A phenylalanine sits on a strand of SoxY, a carrier protein of bacterial sulfur oxidation. Here a 93-residue minibinder is modelled against that part of the target. Every structure and effect described comes from computer prediction rather than measurement.

Target sequence: MQRRLLLKGLLGFTTMAAAMTAMPRLAMAKWSKAFDSTTVDGALNDLYGSAALTKDDKITLKVPEIAENGAVVPVTVKTKMANVTNISIFADKNPQPLAASFTLPEGTAPNVSIRIRLGETQVVKAVVEADGKLYTTEQEVKVTIGGCGG

Starting binder: QSDGWRAVMDPINPDAVLLRFYDPDDRLVVEPAMPKDVPVKDPDDLDDPDNVVAPVELKDYDADVSGTATSEGGREAKWRIAGNRLKQALVQQ

Co-folded model of the target and the binder:
Amino acid sequence: MQRRLLLKGLLGFTTMAAAMTAMPRLAMAKWSKAFDSTTVDGALNDLYGSAALTKDDKITLKVPEIAENGAVVPVTVKTKMANVTNISIFADKNPQPLAASFTLPEGTAPNVSIRIRLGETQVVKAVVEADGKLYTTEQEVKVTIGGCGG
Amino acid sequence: QSDGWRAVMDPINPDAVLLRFYDPDDRLVVEPAMPKDVPVKDPDDLDDPDNVVAPVELKDYDADVSGTATSEGGREAKWRIAGNRLKQALVQQ
């Protein structure tokens, strides 16, 4: 047993290295589950551990009222809220509603944009994580049939 | 010229990518997770907003740097930080 403890010391070094290698894979599993989720609530639980949202007027969500090209719909989310740590964008009728998620460390402003694909007229939802709480605002975007979201 | 800035791109799944941007002190600046198929006409022309994917405002940085992030499988993202604006373009395969 004592000789195995000395080998465990060497294996412990190897185990620590394997654990350090495995941490990025656990983080990627969260992202993979969230982007594969078919519901907004499922993706919220995967990203944040909660789907409890509070509507908040401090979030500015800029989307076109009518999207002439559903394949490239511009979305901007910004807020003056303090201590924002993440912004996510959802399209609630897409087969996989999570469109994007931005992790925002302290040195980065809560002002993000992306072009997303909307397959049909639907609600675009912005979710802001601040101080461990989730805040939301949403806007319907009308997608023209000739715009070919698909 | 990246001046110690770096970006890492990792696949999330077949349809999405994660980008992580680090400053010269190795501090994470922003981590966009997004679809890989966002349309870009010319990834080398970041002055055209139609080529910019997921732009971000930085509040504590003022830089003039650029670089290329490459993922496993040869996907690339071209990026630039000009002042406090991070711009990036995903290179389509």

The binder's third and fourth strands pair with target strands on either side of that residue, Phe102, while its first two meet the target helix bearing Trp31 and Phe35. Each step alters the parent sequence, the best design so far, which stays in place unless a variant outranks it.

## Step 1

Binder Ala54 rests on target Phe102, and Pro55 lies against target Ser113. What follows from A54G and P55H?

Result: The variant ranks far lower. The binder shifts, and although His55 keeps a backbone bond to Ser113, Gly54 leaves Phe102. Losing a methyl group and proline's rigidity may loosen the strand.

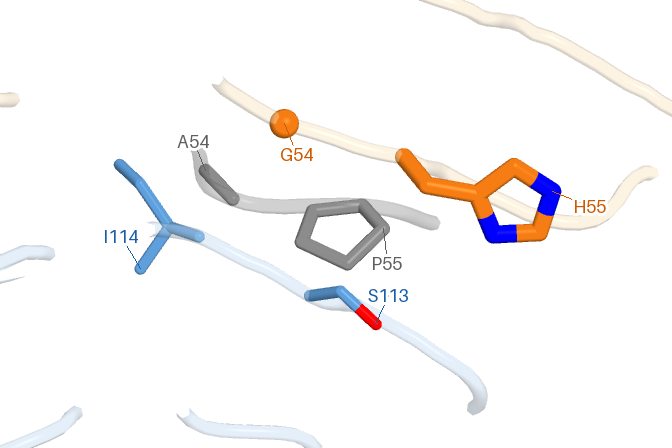
A54G and P55H near target Ser113 and Ile114, with old side chains gray, new ones orange and target residues blue. Here and below, any dashes link polar atoms that lie close in one sampled model; some don't hold up in repeat predictions, and the text doesn't count them.

## Step 2

Binder Ala54 touches target Phe102, and Leu58 touches target Thr108. How do A54S and L58E fare?

Result: The pair is predicted to destabilize the complex greatly. The binder moves, and neither new residue holds a steady contact. Polar groups probably substitute poorly for these nonpolar ones.

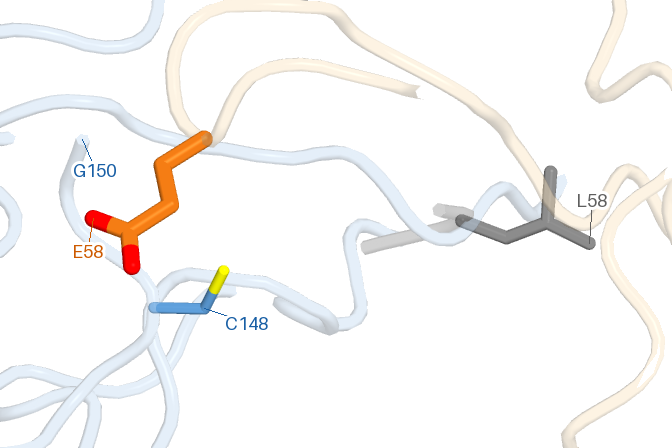
L58E with target Cys148 and Gly150, the old binder overlaid on the new pose.

## Step 3

Binder Val29 makes a backbone bond to target Thr108, while Val30 grazes the nearby target Leu104. What about V29T and V30N?

Result: Binding is much less likely, by the model, which cannot place the binder with confidence. Added polarity may unsettle this strand.

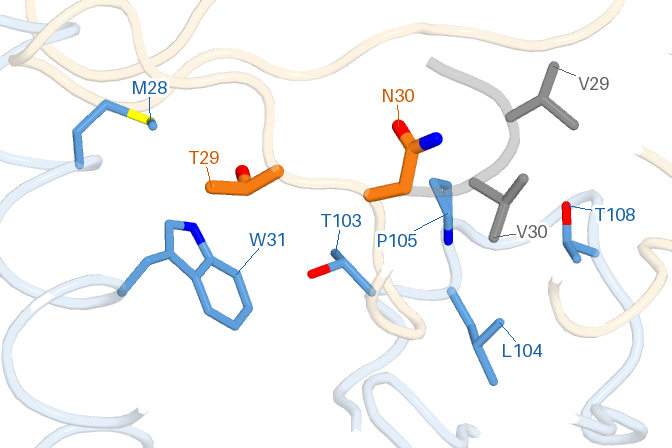
V29T and V30N on the earlier pose, near target Leu104, Pro105 and Thr108.

## Step 4

Binder Pro55 meets target Ser113, and Glu57 bonds to target Ala109 and Asn111. What do P55E and E57Q do?

Result: They are predicted to stabilize the complex, and both enter the parent sequence. The hydrogen bonds persist, and binder Val53 gains a backbone bond to target Arg115. Removing proline may let the strands pair further, though neither change is tested alone.

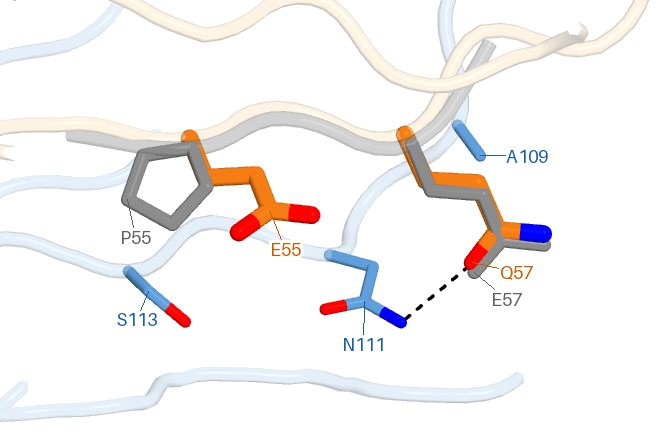
P55E and E57Q beside target Ala109, Asn111 and Ser113.

## Step 5

Binder Leu18 leans on target Met28 and Trp31, and Pro39 on target Val72. Where do L18Q and P39A leave the design?

Result: It ranks about level, so neither is kept. Gln18 only brushes the helix and Ala39 leaves Val72, suggesting that the old contacts contribute modestly.

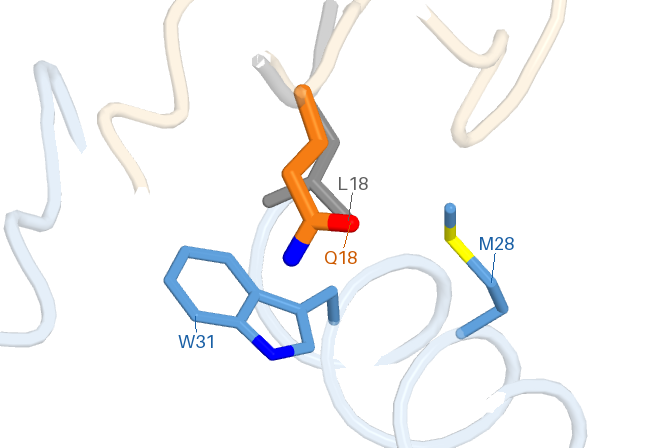
L18Q beside target Met28 and Trp31.

## Step 6

Binder Ile12 nestles among target Met28, Trp31, Ser32 and Phe35, whereas Asp48 has no lasting contact. What comes of I12L and D48S?

Result: The design ranks much lower. Leu12 retains most of the packing and Ser48 still makes no steady contact, so the contacts offer little explanation.

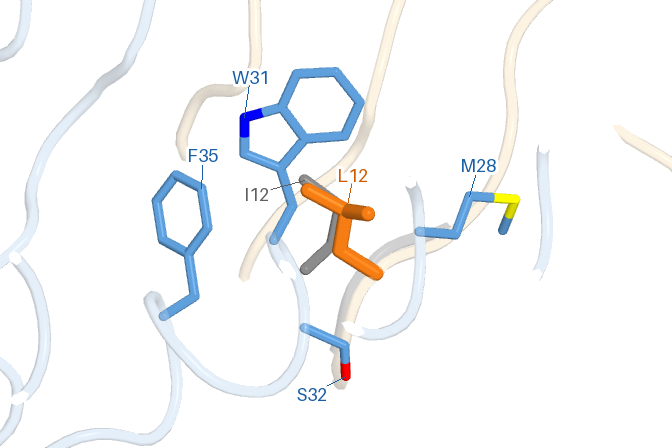
I12L among target Met28, Trp31, Ser32 and Phe35.

## Step 7

Binder Leu28 covers target Pro105, and Val29 bonds through its backbone to target Thr108. What is the effect of L28V and V29A?

Result: By the model, this variant is far less likely to bind, and its placement is uncertain. Shorter side chains may leave the start of the strand poorly supported.

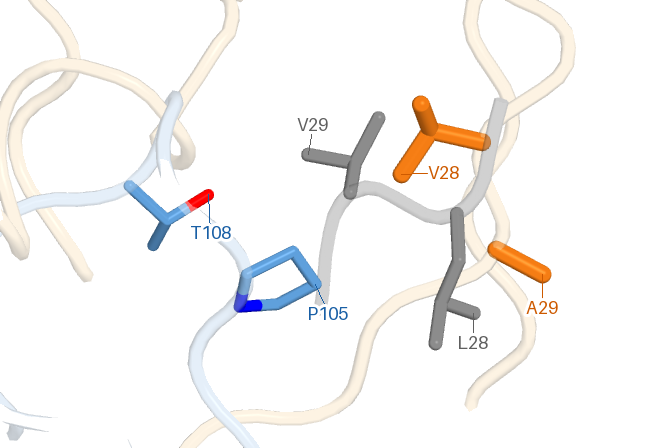
L28V and V29A on the earlier pose, near target Pro105 and Thr108.

## Step 8

Binder Val56 sits against target Phe102 and Val112, while Tyr22 has no steady partner on SoxY. How do Y22E and V56I compare?

Result: They rank far below the parent sequence, with no reliable pose. Isoleucine could crowd the site, or losing tyrosine could disturb the binder's own fold.

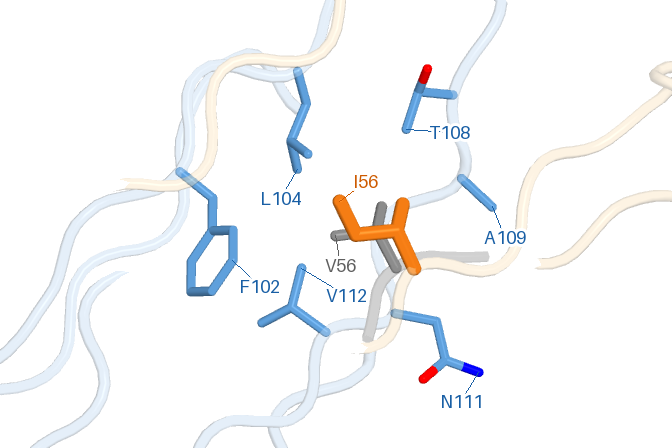
V56I on the earlier pose, near target Phe102, Leu104 and Val112.

## Step 9

Binder Tyr22 lacks a steady target contact, and Leu58 skims the target loop around Thr108. What happens with Y22R and L58W?

Result: A large destabilization is predicted, without a trustworthy pose. Both Tyr22 replacements now share this outcome, hinting at a structural role, though tryptophan's bulk could also be responsible.

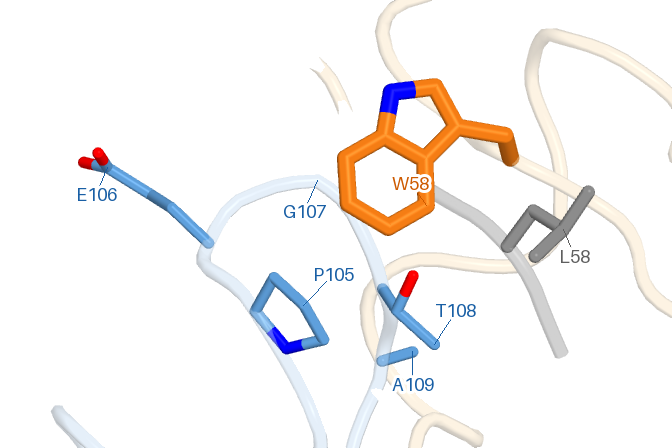
L58W on the earlier pose, along target Pro105 to Ala109.

## Step 10

Binder Val38 contacts target Arg115, and Ala54 contacts target Phe102 and Ile114. What do V38E and A54E bring?

Result: The ranking falls sharply. In a shifted pose, Glu38 only grazes target Arg117, and Glu54 touches Phe102 but loses Ile114. A carboxylate probably suits this greasy surface poorly.

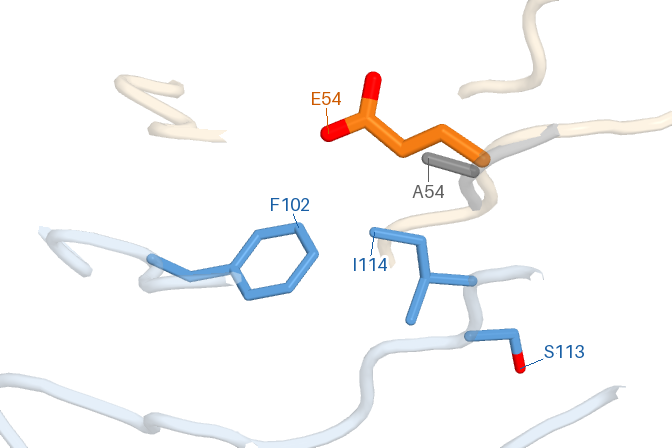
A54E near target Phe102, Ser113 and Ile114.

## Step 11

Binder Glu31 hydrogen-bonds to target Thr103 through both backbone and side chain, and Tyr61 rests on target Gly107. How does the model treat E31D and Y61H?

Result: It finds binding much less likely. The binder shifts and both positions lose their contacts. Aspartate may be too short for the side-chain bond.

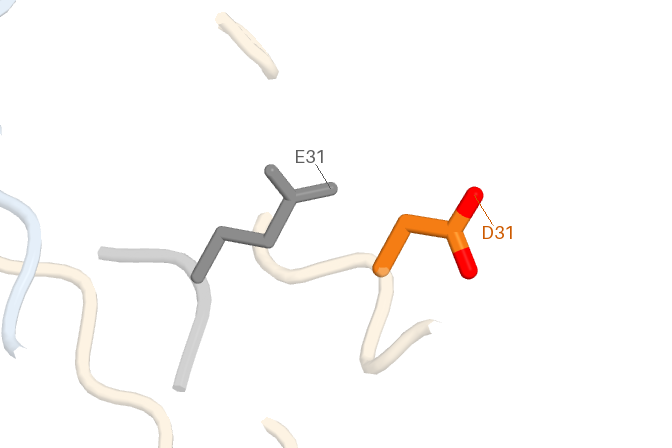
E31D with the old binder overlaid on the new pose and no target residue near enough to draw.

## Step 12

Binder Met34 lightly touches target Phe35 and Ile114, while Asp26 has no steady contact. What follows from D26K and M34K?

Result: The variant ranks far lower and cannot be placed confidently. Lys34 would put a charge among nonpolar residues, a possible cause alongside the charge reversal at 26.

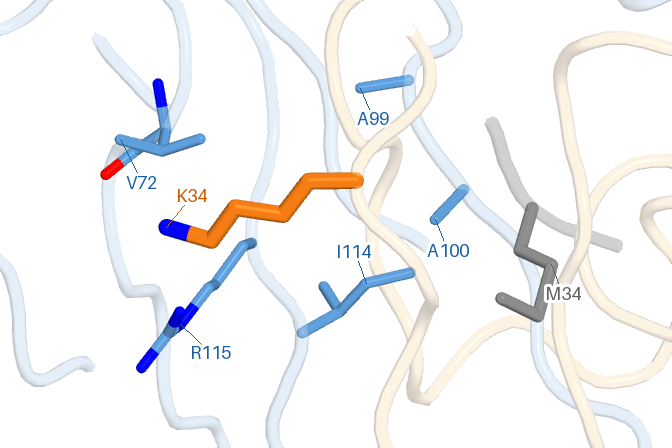
M34K on the earlier pose, near target Ala99, Ala100 and Ile114.

## Step 13

Binder Asp37 brushes target Arg117, and Val56 lies against target Phe102 and Val112. What about D37E and V56K?

Result: These changes are predicted to destabilize the complex severely. The binder moves and neither new residue finds a steady partner. Lysine's charge plausibly conflicts with the nonpolar patch.

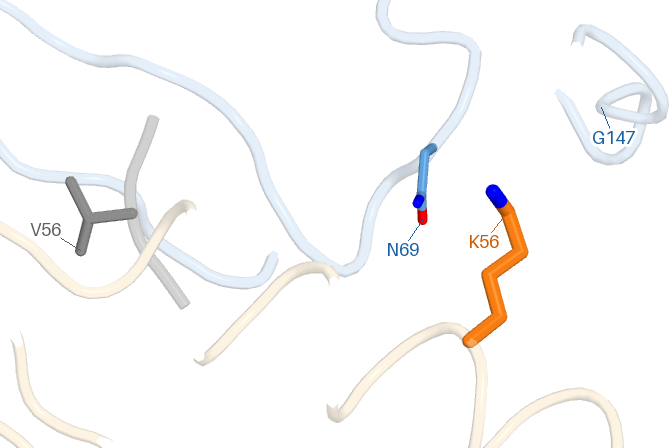
V56K with target Asn69 and Gly147, the old binder overlaid on the new pose.

## Step 14

Binder Pro32 rests on target Phe102, and Pro24 has no lasting target contact. How do P24E and P32I fare?

Result: The variant is more likely to bind, by the model, and becomes the parent sequence. Ile32 keeps the Phe102 contact, while Glu24 makes none. Isoleucine favors strands and may suit this spot better than proline, but the two changes share the credit.

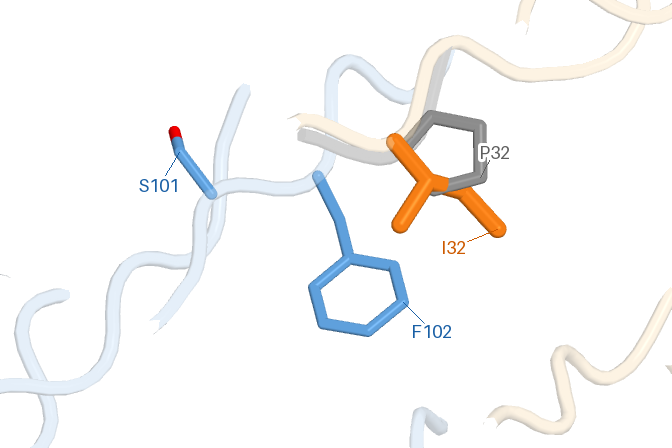
P32I beside target Ser101 and Phe102.

## Step 15

Binder Glu31 touches target Trp31 and bonds to target Thr103, while Leu58 contacts target Thr108. What do E31D and L58R do?

Result: Together they rank much lower. Asp31 keeps its backbone bond but loses the side-chain bond and Trp31, again suggesting insufficient reach. Arg58 only skims the target loop, and binder Asp60 lets go of target Gly107.

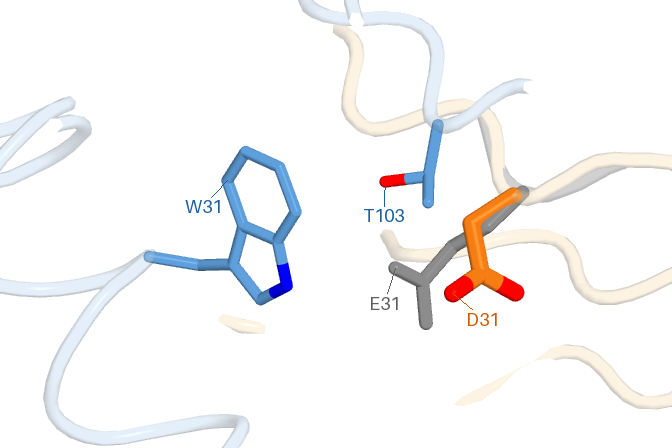
E31D beside target Trp31 and Thr103.

## Step 16

Binder Val56 meets target Phe102 and Val112, and Tyr61 meets target Gly107. What is the effect of V56N and Y61V?

Result: The design ranks lower, though less drastically. Asn56 loses Phe102 and Val61 leaves Gly107. Less nonpolar packing at both spots is a likely reason.

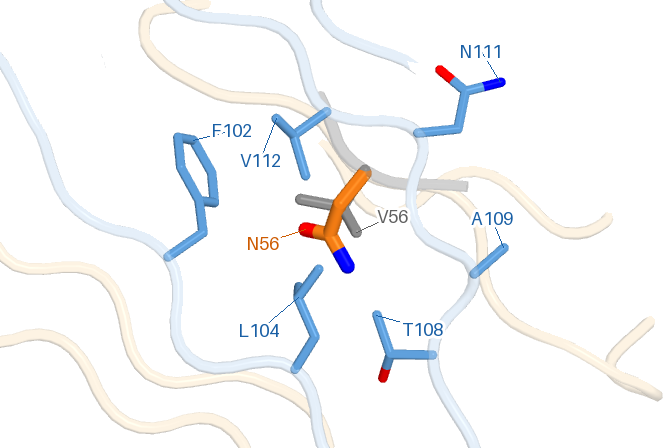
V56N near target Phe102, Asn111 and Val112.

## Step 17

Binder Met34 presses on target Ile114, and Glu55 pairs with the backbone of target Ser113. What comes of M34A and E55K?

Result: The model makes binding far less likely. Lys55 keeps the backbone bond, but Ala34 scarcely reaches Ile114. Binder Asp50 loses its salt bridge to target Arg115, while Asp37 gains one to target Arg117. Lost packing or a positive charge near Arg115 could explain the drop.

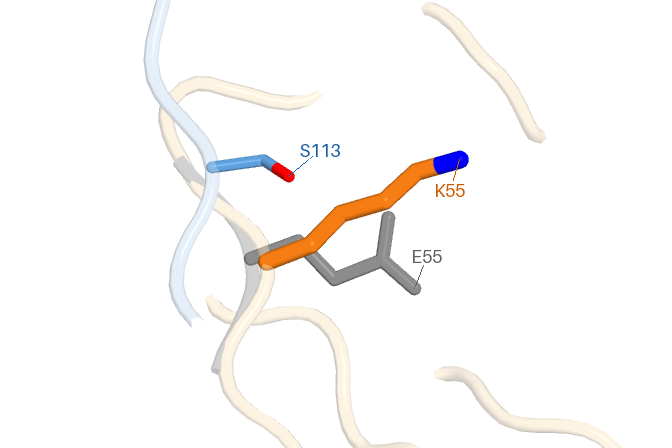
E55K beside target Ser113.

## Step 18

Binder Ile12 contacts target Trp31, Ser32 and Phe35, while Pro35 grazes target Ala99. Where do I12L and P35R lead?

Result: Predicted stability is essentially unchanged, and neither is kept. Leu12 stays on the helix, and Arg35 adds hydrogen bonds to target Phe35, Leu98 and Ala99 without a net benefit. Leucine seems tolerable here, casting suspicion on D48S in step 6, although the parent sequence differs.

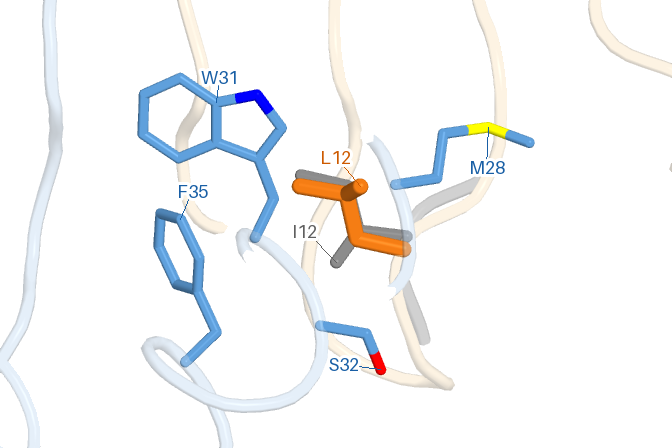
I12L among target Met28, Trp31, Ser32 and Phe35.

## What this target wants

The best design comes from step 14 and carries P24E, P32I, P55E and E57Q. It ranks above the start, with a confidently modelled interface.

Final binder: QSDGWRAVMDPINPDAVLLRFYDEDDRLVVEIAMPKDVPVKDPDDLDDPDNVVAEVQLKDYDADVSGTATSEGGREAKWRIAGNRLKQALVQQ

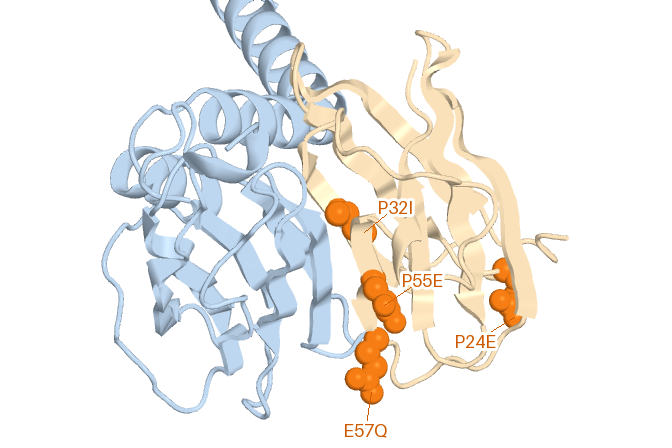
The final complex, with the target pale blue, the binder pale orange and changed side chains as orange spheres.

The predictions favor two binder strands paired with SoxY's backbone, with strand-compatible residues in place of proline at binder positions 32 and 55. Around target Phe102, Val112 and Ile114, they favor nonpolar side chains: the binder's Ile32, Met34, small Ala54 and Val56. Binder position 12 appears to take isoleucine or leucine against the target helix.

Among polar contacts, they favor the full length of binder Glu31 at target Thr103, Gln57 at target Asn111, and Asp50 at target Arg115. Since all changes come in pairs, these individual preferences remain inferences.

The predictions argue against charge on the nonpolar patch, and against disturbing binder residues 28 to 30, Leu58 or Tyr61 along the target loop. Binder Tyr22 and Asp48 also seem best left alone, despite having no steady contact with SoxY.